Scientist: The target is a MarR family DNA-binding transcriptional regulator from Actinomycetes: MVHRLDGRATWLVGRAHLRSHGLLQEAFAAAGARPYHYRLLAALEESGPLSQAELGRAAGLDRGDVTRSLDVLGGSGLILREPDPADRKRNRVSITRAGRAELYRLDAVLTEVQERFLAPLSAGERAVFLGLVARLARDPEGAREA

The starting minibinder is: MSPEVRRAFEKLLASSNKAQVRKFIKILDKVGKRGDIETPEELVREMNKEIDKTPGADSLRELVLATARASKDLDELIYKLYRYLRRALRLAPN

Here is the predicted structure of the unmutated complex.
């Protein structure tokens, strides 16, 4: 054990990330689901019908991943692709009721992962933790053009 | 949780192992994704048909009914059932 790192926030966040990531990977594998599919369904439920480009931005996925995921989700009846009424050359993607049920299933999986991850923390500590981590997770300087 | 849902949940947890709870989730997967179900009452009815066919699933019946009574619409019912069954899966013995 390397005690010099015990007070280093970057080390501690890295250790916590490994634990969180492992729990998430285990949970999605056990649920027979992919995190990309969850993110797409969540974006559609939140925003309503979206173009593929809007959906990729909302879900944080590149164009190829979006296309491949929509093929799977559409084949499973979880989303619909329809011509956009405002531009027939584009498709709009919407979530189906089966898609909402799948989203709720995966929400429940993720809620239980959060309970396991945050178990060492009291309710008050969790609220503080979430606020602090959200501030640390904001967009880094390298993504902005000045 | 309402008191009725809490009682049903505790009874389900007391009588179920993880394998049984996984079966309960599969029943919800089968019924909750049907496009022809539009109301909580229809979901309860169709869930009960699957429960009748599934040995050891009787404890799910009370949870489904109690949750439906505590839910404003079908989406809320399905959302709550998944949340409760995943929690039961975590807490139930292997």
């Amino acid at each position: 054990m390397v005690h010099r790192l015990d007070g280093r926030a970057t080390w501690l966040v890295g250790r916590a990330h490994l634990r969180s990531h492992g729990l998430l990977q285990e949970a999605f594998a056990a649920a027979g689901a992919r995190p990309y599919h969850y993110r797409l369904l969540a974006a559609l439920e939140e925003s309503g019908p979206l173009s593929q480009a809007e959906l990729g931005r909302a879900a944080g996925l590149d164009r190829g991943d979006v296309t491949r995921s929509l093929d799977v989700l559409g084949g499973s009846g979880l989303i619909l692709r329809e011509p956009d009424p405002a531009d027939r050359k584009r498709n709009r993607v919407s979530i189906t009721r089966a898609g909402r049920a799948e989203l709720y299933r995966l929400d429940a999986v993720l809620t239980e992962v959060q309970e396991r991850f945050l178990a060492p923390l009291s309710a008050g500590e969790r609220a503080v933790f979430l606020g602090l981590v959200a501030r640390l997770a904001r967009d880094p300087e390298g993504a902005r053009e000045a | 949780m309402s008191p009725e849902v809490r009682r049903a949940f505790e009874k389900l947890l007391a009588s179920s192992n993880k394998a049984q709870v996984r079966k309960f989730i599969k029943i919800l997967d089968k019924v909750g994704k049907r496009g022809d179900i539009e109301t909580p009452e229809e979901l309860v009815r169709e869930m009960n048909k699957e429960i009748d066919k599934t040995p050891g699933a009787d404890s799910l019946r009370e949870l489904v009914l109690a949750t439906a009574r505590a839910s404003k619409d079908l989406d809320e019912l399905i959302y709550k059932l998944y949340r409760y069954l995943r929690r039961a899966l975590r807490l139930a013995p292997n």

Colleague: Every structure and binding effect here is predicted by computation, not measured experimentally.

Scientist: What do the binder changes Tyr82Trp, Arg86Val and Arg87Tyr do?

Colleague: Predicted affinity falls. In the parent, Tyr82 rests against target Tyr104 and Arg105, and Arg86 against target Ala108 and Val109. Valine may lack the reach, but the variant has no reliable placement to confirm that.

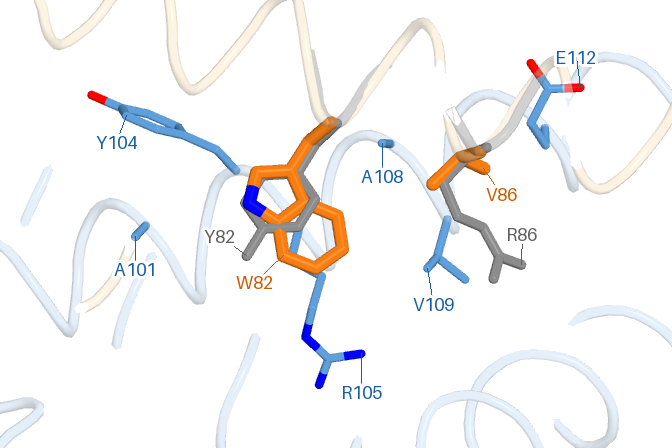
Tyr82Trp and Arg86Val overlaid on the parent's pose near target Tyr104, Arg105 and Val109, with old side chains gray, new ones orange and target residues blue. The close-ups each come from a single predicted structure, whose polar contacts are dashed; the description keeps to bonds found in a majority of the models.

Scientist: What about Gly32Asn, Leu74Ile, Ile78Tyr and Arg90Ile?

Colleague: A large predicted loss, with no trustworthy docking. Isoleucine cannot keep Arg90's salt bridge to target Glu112, and tyrosine may crowd the spot where Ile78 meets target Ala101 and Tyr104.

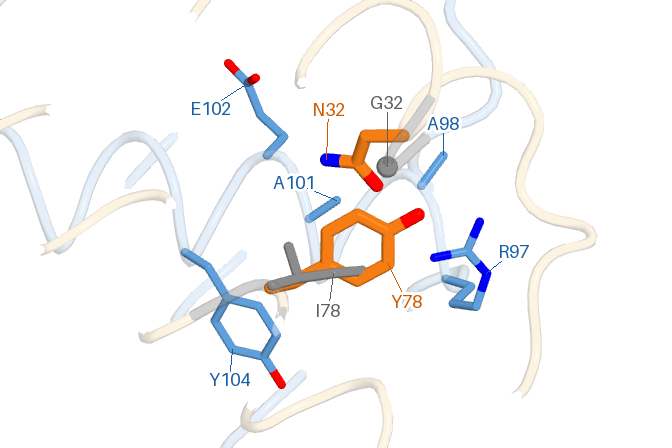
Ile78Tyr and Gly32Asn overlaid on the parent's pose near target Arg97, Ala101 and Tyr104.

Scientist: And Lys33Tyr, Arg45Glu, Val64Ile and Tyr79Lys?

Colleague: They come out far behind in the prediction. The new contacts are uncertain, but losing Lys33's salt bridge to target Glu102 and Tyr79's ring against target Tyr104 could both matter. Binder positions 45 and 64 make no steady contact in the parent.

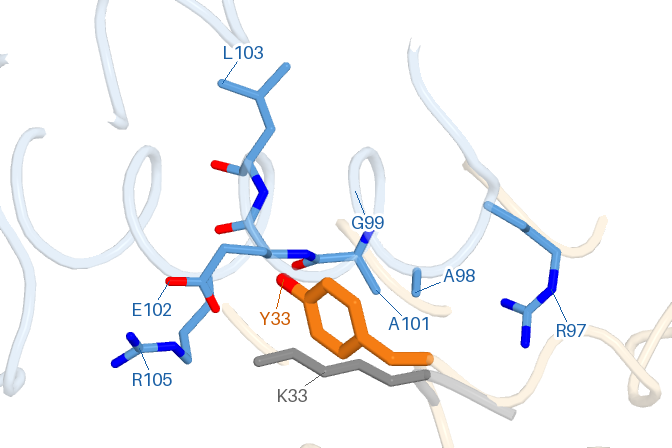
Lys33Tyr overlaid on the parent's pose near target Ala98, Ala101 and Glu102.

Scientist: How do Leu74Gln, Tyr79Trp and Tyr82Leu fare?

Colleague: Predicted affinity falls sharply. Both replaced tyrosines lie on the binder's fifth helix and touch target Tyr104. Reshaping them together may spoil that fit, though the new arrangement is unresolved.

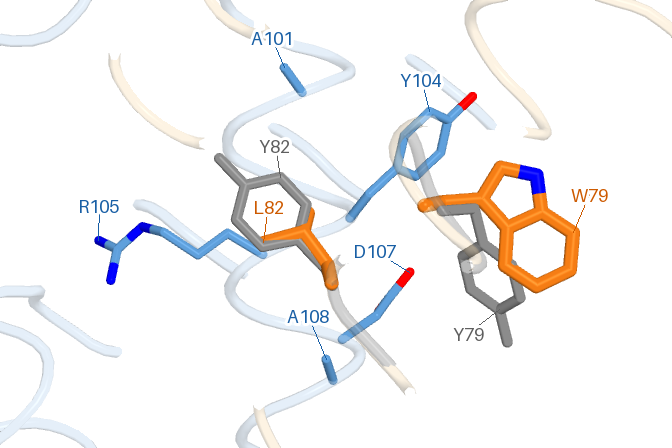
Tyr82Leu and Tyr79Trp overlaid on the parent's pose near target Tyr104 and Arg105.

Scientist: What follows from Lys33Arg, Ile37Arg, Leu74Arg and Arg87Met?

Colleague: The variant is predicted to bind more weakly, in no dependable orientation. The parent's Ile37 and Leu74 graze target Arg97, so arginines there might repel it.

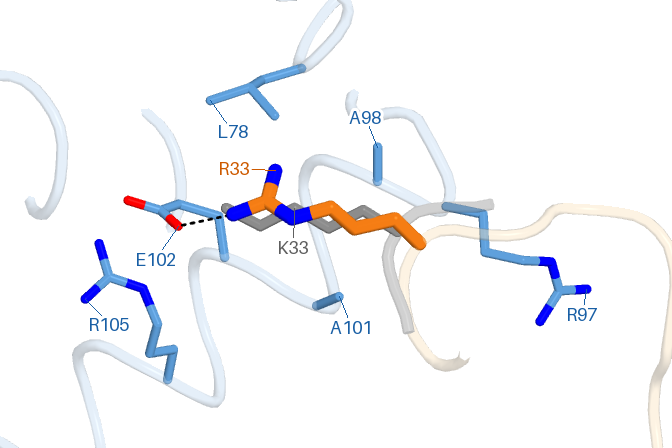
Lys33Arg near target Ala98, Glu102 and Arg105.

Scientist: And Asp29Ala, Gly32Tyr, Arg34Glu and Arg83Ala?

Colleague: They are predicted to destabilize the complex. Gly32, on the binder's second helix, makes a backbone hydrogen bond to target Arg97, while the other three only brush the target. A bulky ring might obstruct that close approach, but the variant's geometry is unclear.

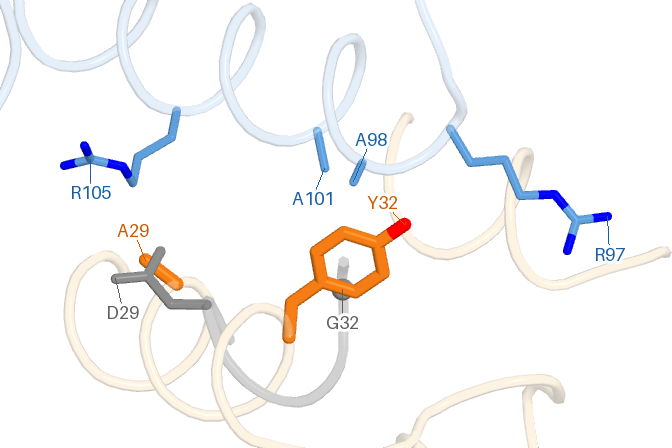
Gly32Tyr and Asp29Ala near target Arg97, Ala101 and Arg105.

Scientist: What about Arg34Trp, Gly35Gln, Asp75Phe and Arg87Lys?

Colleague: Predicted affinity rises, and this variant becomes the parent. Binder position 75 trades its salt bridge with target Arg100 for broader packing across target Arg97, Arg100, Ala101 and Tyr104. Binder Tyr79 gains a hydrogen bond to target Thr111, although binder Ile78 and Tyr82 lose their packing against target Tyr104. Burying the phenyl ring may help, but no single change can take the credit.

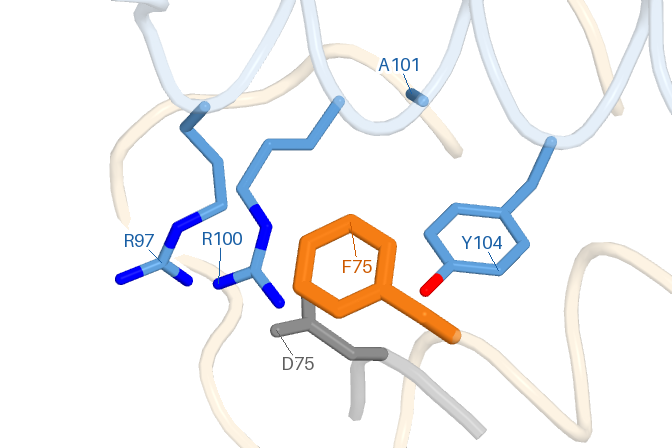
Asp75Phe near target Arg97, Arg100, Ala101 and Tyr104.

Scientist: How do Lys33His, Gln35His and Tyr79Phe compare with that parent?

Colleague: They bring a large predicted loss and leave the binder's placement doubtful. Phenylalanine lacks the hydroxyl for bonding to target Thr111, and a shorter, mostly neutral histidine probably cannot replace Lys33 opposite target Glu102.

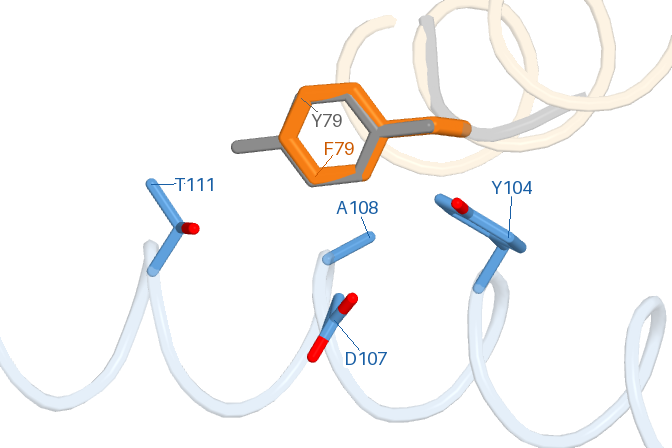
Tyr79Phe near target Tyr104, Asp107 and Thr111.

Scientist: And Gly32Ala, Phe75Asp and Arg86Tyr?

Colleague: This variant comes out far ahead in the prediction and becomes the parent. Binder position 86 gives up a salt bridge to target Glu112, but its tyrosine hydrogen-bonds to target Arg105 and covers target Ala108 and Val109. A ring with a polar tip seems suited to that mixed patch.

The restored Asp75 pairs with target Arg100 again, binder Asp29 gains a salt bridge to target Arg105, and binder Ala32 and Trp34 make backbone hydrogen bonds to target Arg97. Together these may outweigh the loss of Tyr79's bond to target Thr111.

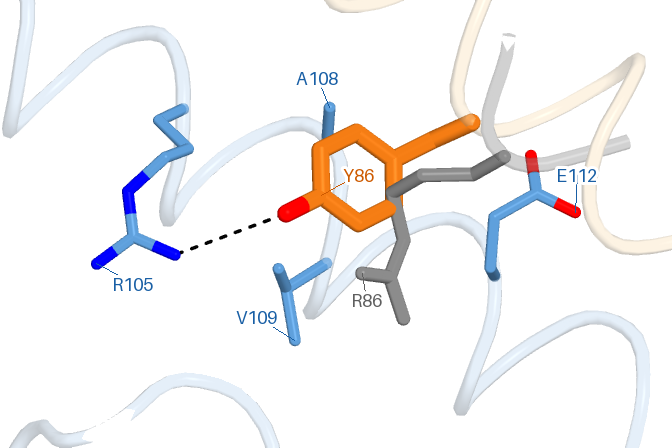
Arg86Tyr near target Arg105, Ala108, Val109 and Glu112.

Scientist: What do Lys33Leu, Gln35Glu, Tyr79Leu and Lys87His do?

Colleague: Predicted affinity drops steeply. Leu33 merely grazes target Ala98, losing lysine's packing and its salt bridge to target Glu102, and binder Asp29 loses its bridge to target Arg105. Leu79 still meets target Tyr104 and His87 gains a hydrogen bond to target Glu112, apparently too little to compensate.

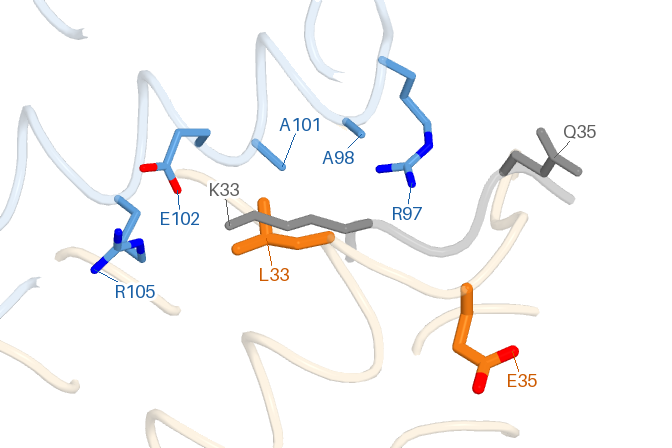
Lys33Leu and Gln35Glu near target Arg97, Ala98 and Glu102.

Scientist: What about Ile78Val, Tyr86Phe, Lys87Arg and Arg90Gly?

Colleague: A predicted loss. Val78 keeps isoleucine's partners, but Phe86 loses the hydrogen bond to target Arg105 and the packing against target Ala108. Gly90 gives up arginine's contacts with target Glu112 and Glu115, including a salt bridge. Either position could account for the decline.

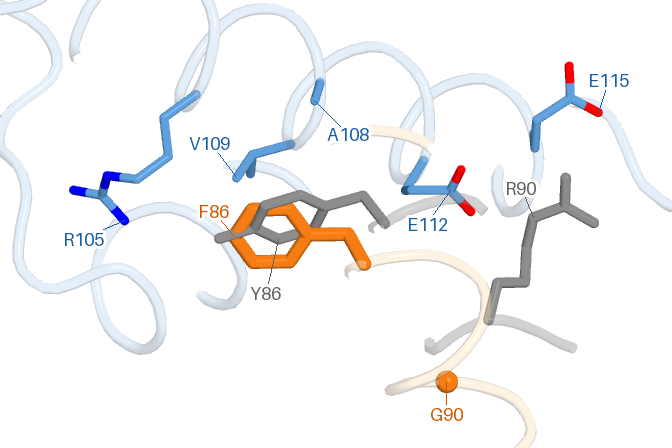
Tyr86Phe and Arg90Gly near target Arg105, Glu112 and Glu115.

Scientist: And Trp34Arg, Tyr79Met and Lys87Arg?

Colleague: These are predicted to stabilize the complex, and all three carry forward. In the binder's loop, Arg34 keeps the backbone bond to target Arg97. Flexible, nonpolar Met79 takes over against target Tyr104, and Arg87 only brushes target Glu112, as lysine does. Binder Arg83 loses its packing against target Ala108, so the contacts don't explain the gain.

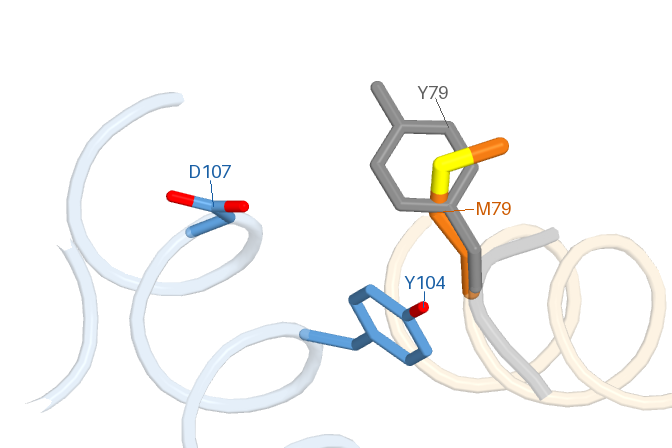
Tyr79Met near target Tyr104 and Asp107.

Scientist: How do Ile37Met, Tyr86Arg and Arg87Ala fare?

Colleague: The variant is predicted to bind much more weakly and cannot be placed reliably. Returning to arginine removes the tyrosine that fits target Arg105, Ala108 and Val109, a plausible cause. Ile37's backbone bond to target Arg97 might also be disturbed.

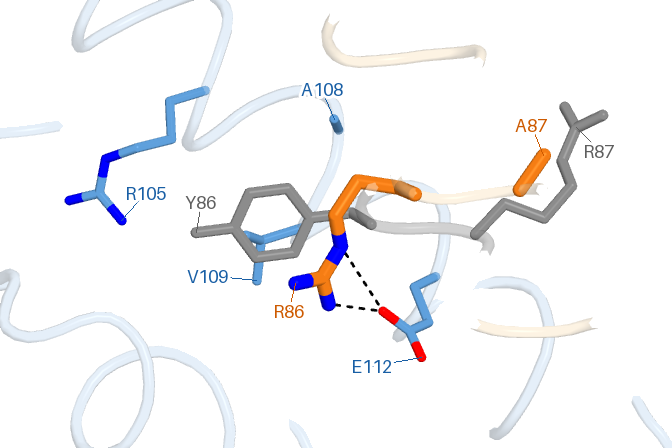
Tyr86Arg and Arg87Ala near target Arg105, Val109 and Glu112.

Scientist: What follows from Lys33Glu, Tyr82Phe and Arg87Glu?

Colleague: Predicted affinity falls a long way. Reversing the charge at binder position 33 removes the salt bridge to target Glu102, which now also sits near the negative binder Asp29. Phe82 keeps tyrosine's packing and Glu87 hardly reaches target Glu112, so mismatched charge seems the likelier cause.

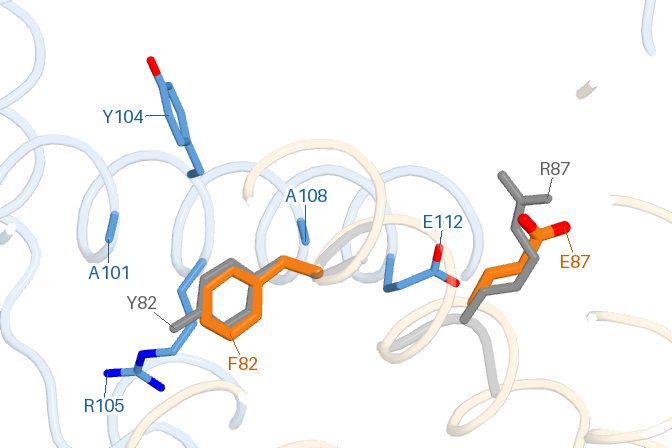
Tyr82Phe and Arg87Glu near target Tyr104, Arg105 and Glu112.

Scientist: And Leu74Tyr, Asp75His and Tyr86Asp?

Colleague: They land far behind in the prediction, with no clear binding mode. Histidine lacks Asp75's negative charge for target Arg100, and aspartate is probably too short and polar to cover target Ala108 and Val109 as Tyr86 does.

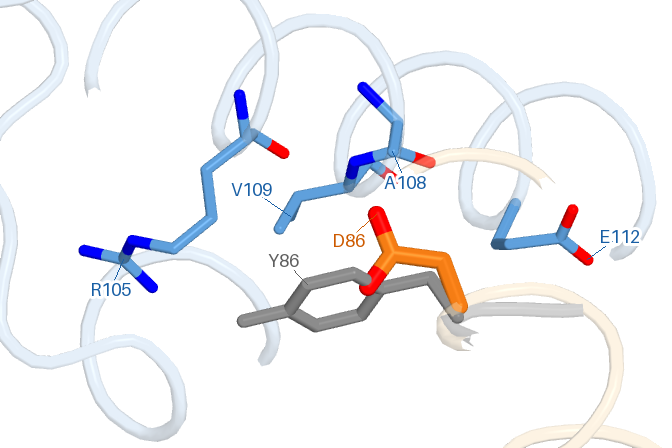
Tyr86Asp overlaid on the parent's pose near target Arg105, Ala108 and Val109.

Scientist: What about Ala32Ser, Asp75Pro and Ile78Arg?

Colleague: They are predicted to destabilize the complex severely. The new contacts are unknown, but proline cannot pair with target Arg100 and may distort the binder's helix. Arginine also brings a long, charged side chain where Ile78 nestles against target Ala101 and Tyr104.

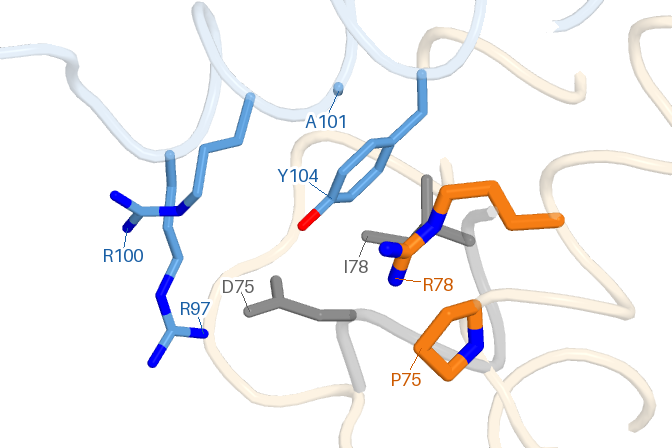
Ile78Arg and Asp75Pro near target Arg100, Ala101 and Tyr104.

Scientist: How do Asp29Tyr, Leu74Glu, Asp75Val and Arg90His compare?

Colleague: The predicted loss is large, and the docking uncertain. The parent's Asp29, Asp75 and Arg90 form salt bridges with target Arg105, Arg100 and Glu112 respectively, and the replacements probably preserve none.

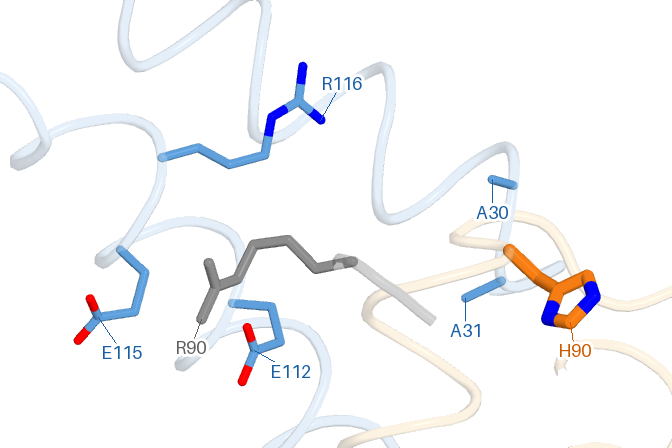
Arg90His overlaid on the parent's pose near target Glu112, Glu115 and Arg116.

Scientist: And Asp29Tyr, Asp75Ile, Ile78Phe and Arg87Lys?

Colleague: Much weaker binding is predicted, without a settled orientation. The aspartates facing target Arg105 and Arg100 are both gone, and phenylalanine may be too bulky for Ile78's place against target Ala101.

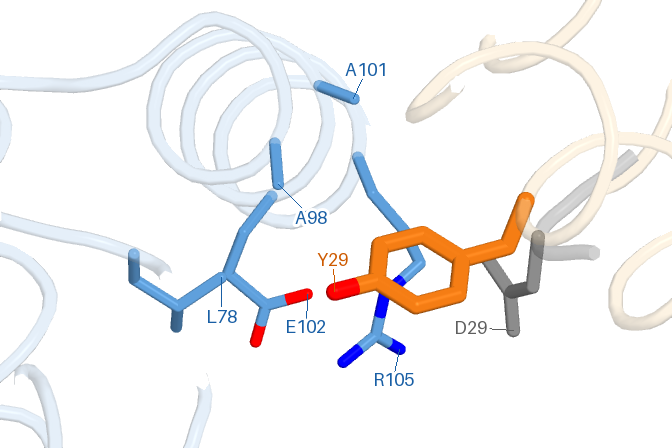
Asp29Tyr near target Ala101, Glu102 and Arg105.

Scientist: Which design is best overall?

Colleague: The parent produced by Trp34Arg, Tyr79Met and Lys87Arg, which is far ahead of the start in the prediction and has a confidently modelled interface. Its net changes are Gly32Ala, Gly35Gln, Tyr79Met and Arg86Tyr.

Its sequence is: MSPEVRRAFEKLLASSNKAQVRKFIKILDKVAKRQDIETPEELVREMNKEIDKTPGADSLRELVLATARASKDLDELIMKLYRYLYRALRLAPN

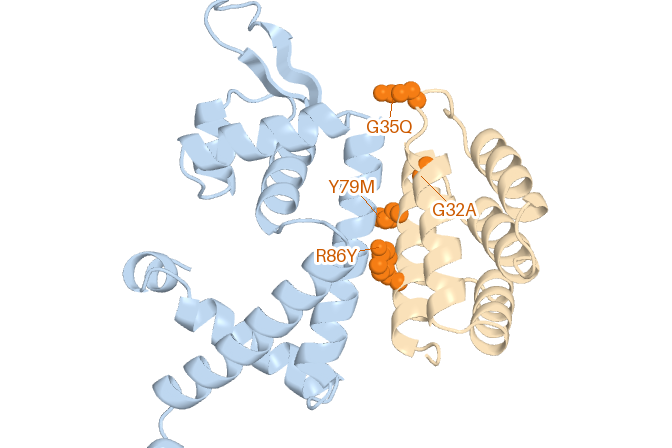
The whole final complex, with the target pale blue, the binder pale orange and side chains that differ from the start as orange spheres.

Scientist: What does this target want from a binder?

Colleague: The predictions favor nonpolar packing along the target's helical surface, surrounded by matched charges. Binder Ile78, Met79 and Tyr82 gather around target Tyr104, offering a branched chain, a flexible chain and a ring. Binder position 86 favors tyrosine, which covers target Ala108 and Val109 while hydrogen-bonding to target Arg105.

Around these, the favored binder has acids at 29 and 75 for target Arg105 and Arg100, lysine at 33 for target Glu102, and arginine at 90 for target Glu112. Its loop residues 34 and 37 make backbone hydrogen bonds to target Arg97. Binder position 75 has some latitude, since phenylalanine there accompanies one predicted gain.

Every variant replacing binder Lys33, Ile78, Tyr82 or Arg90 falls behind, though the changes always come in groups, so individual roles remain inferences. The predictions argue against removing or reversing the paired charges, putting bulk or charge at binder position 78, and giving up Tyr86.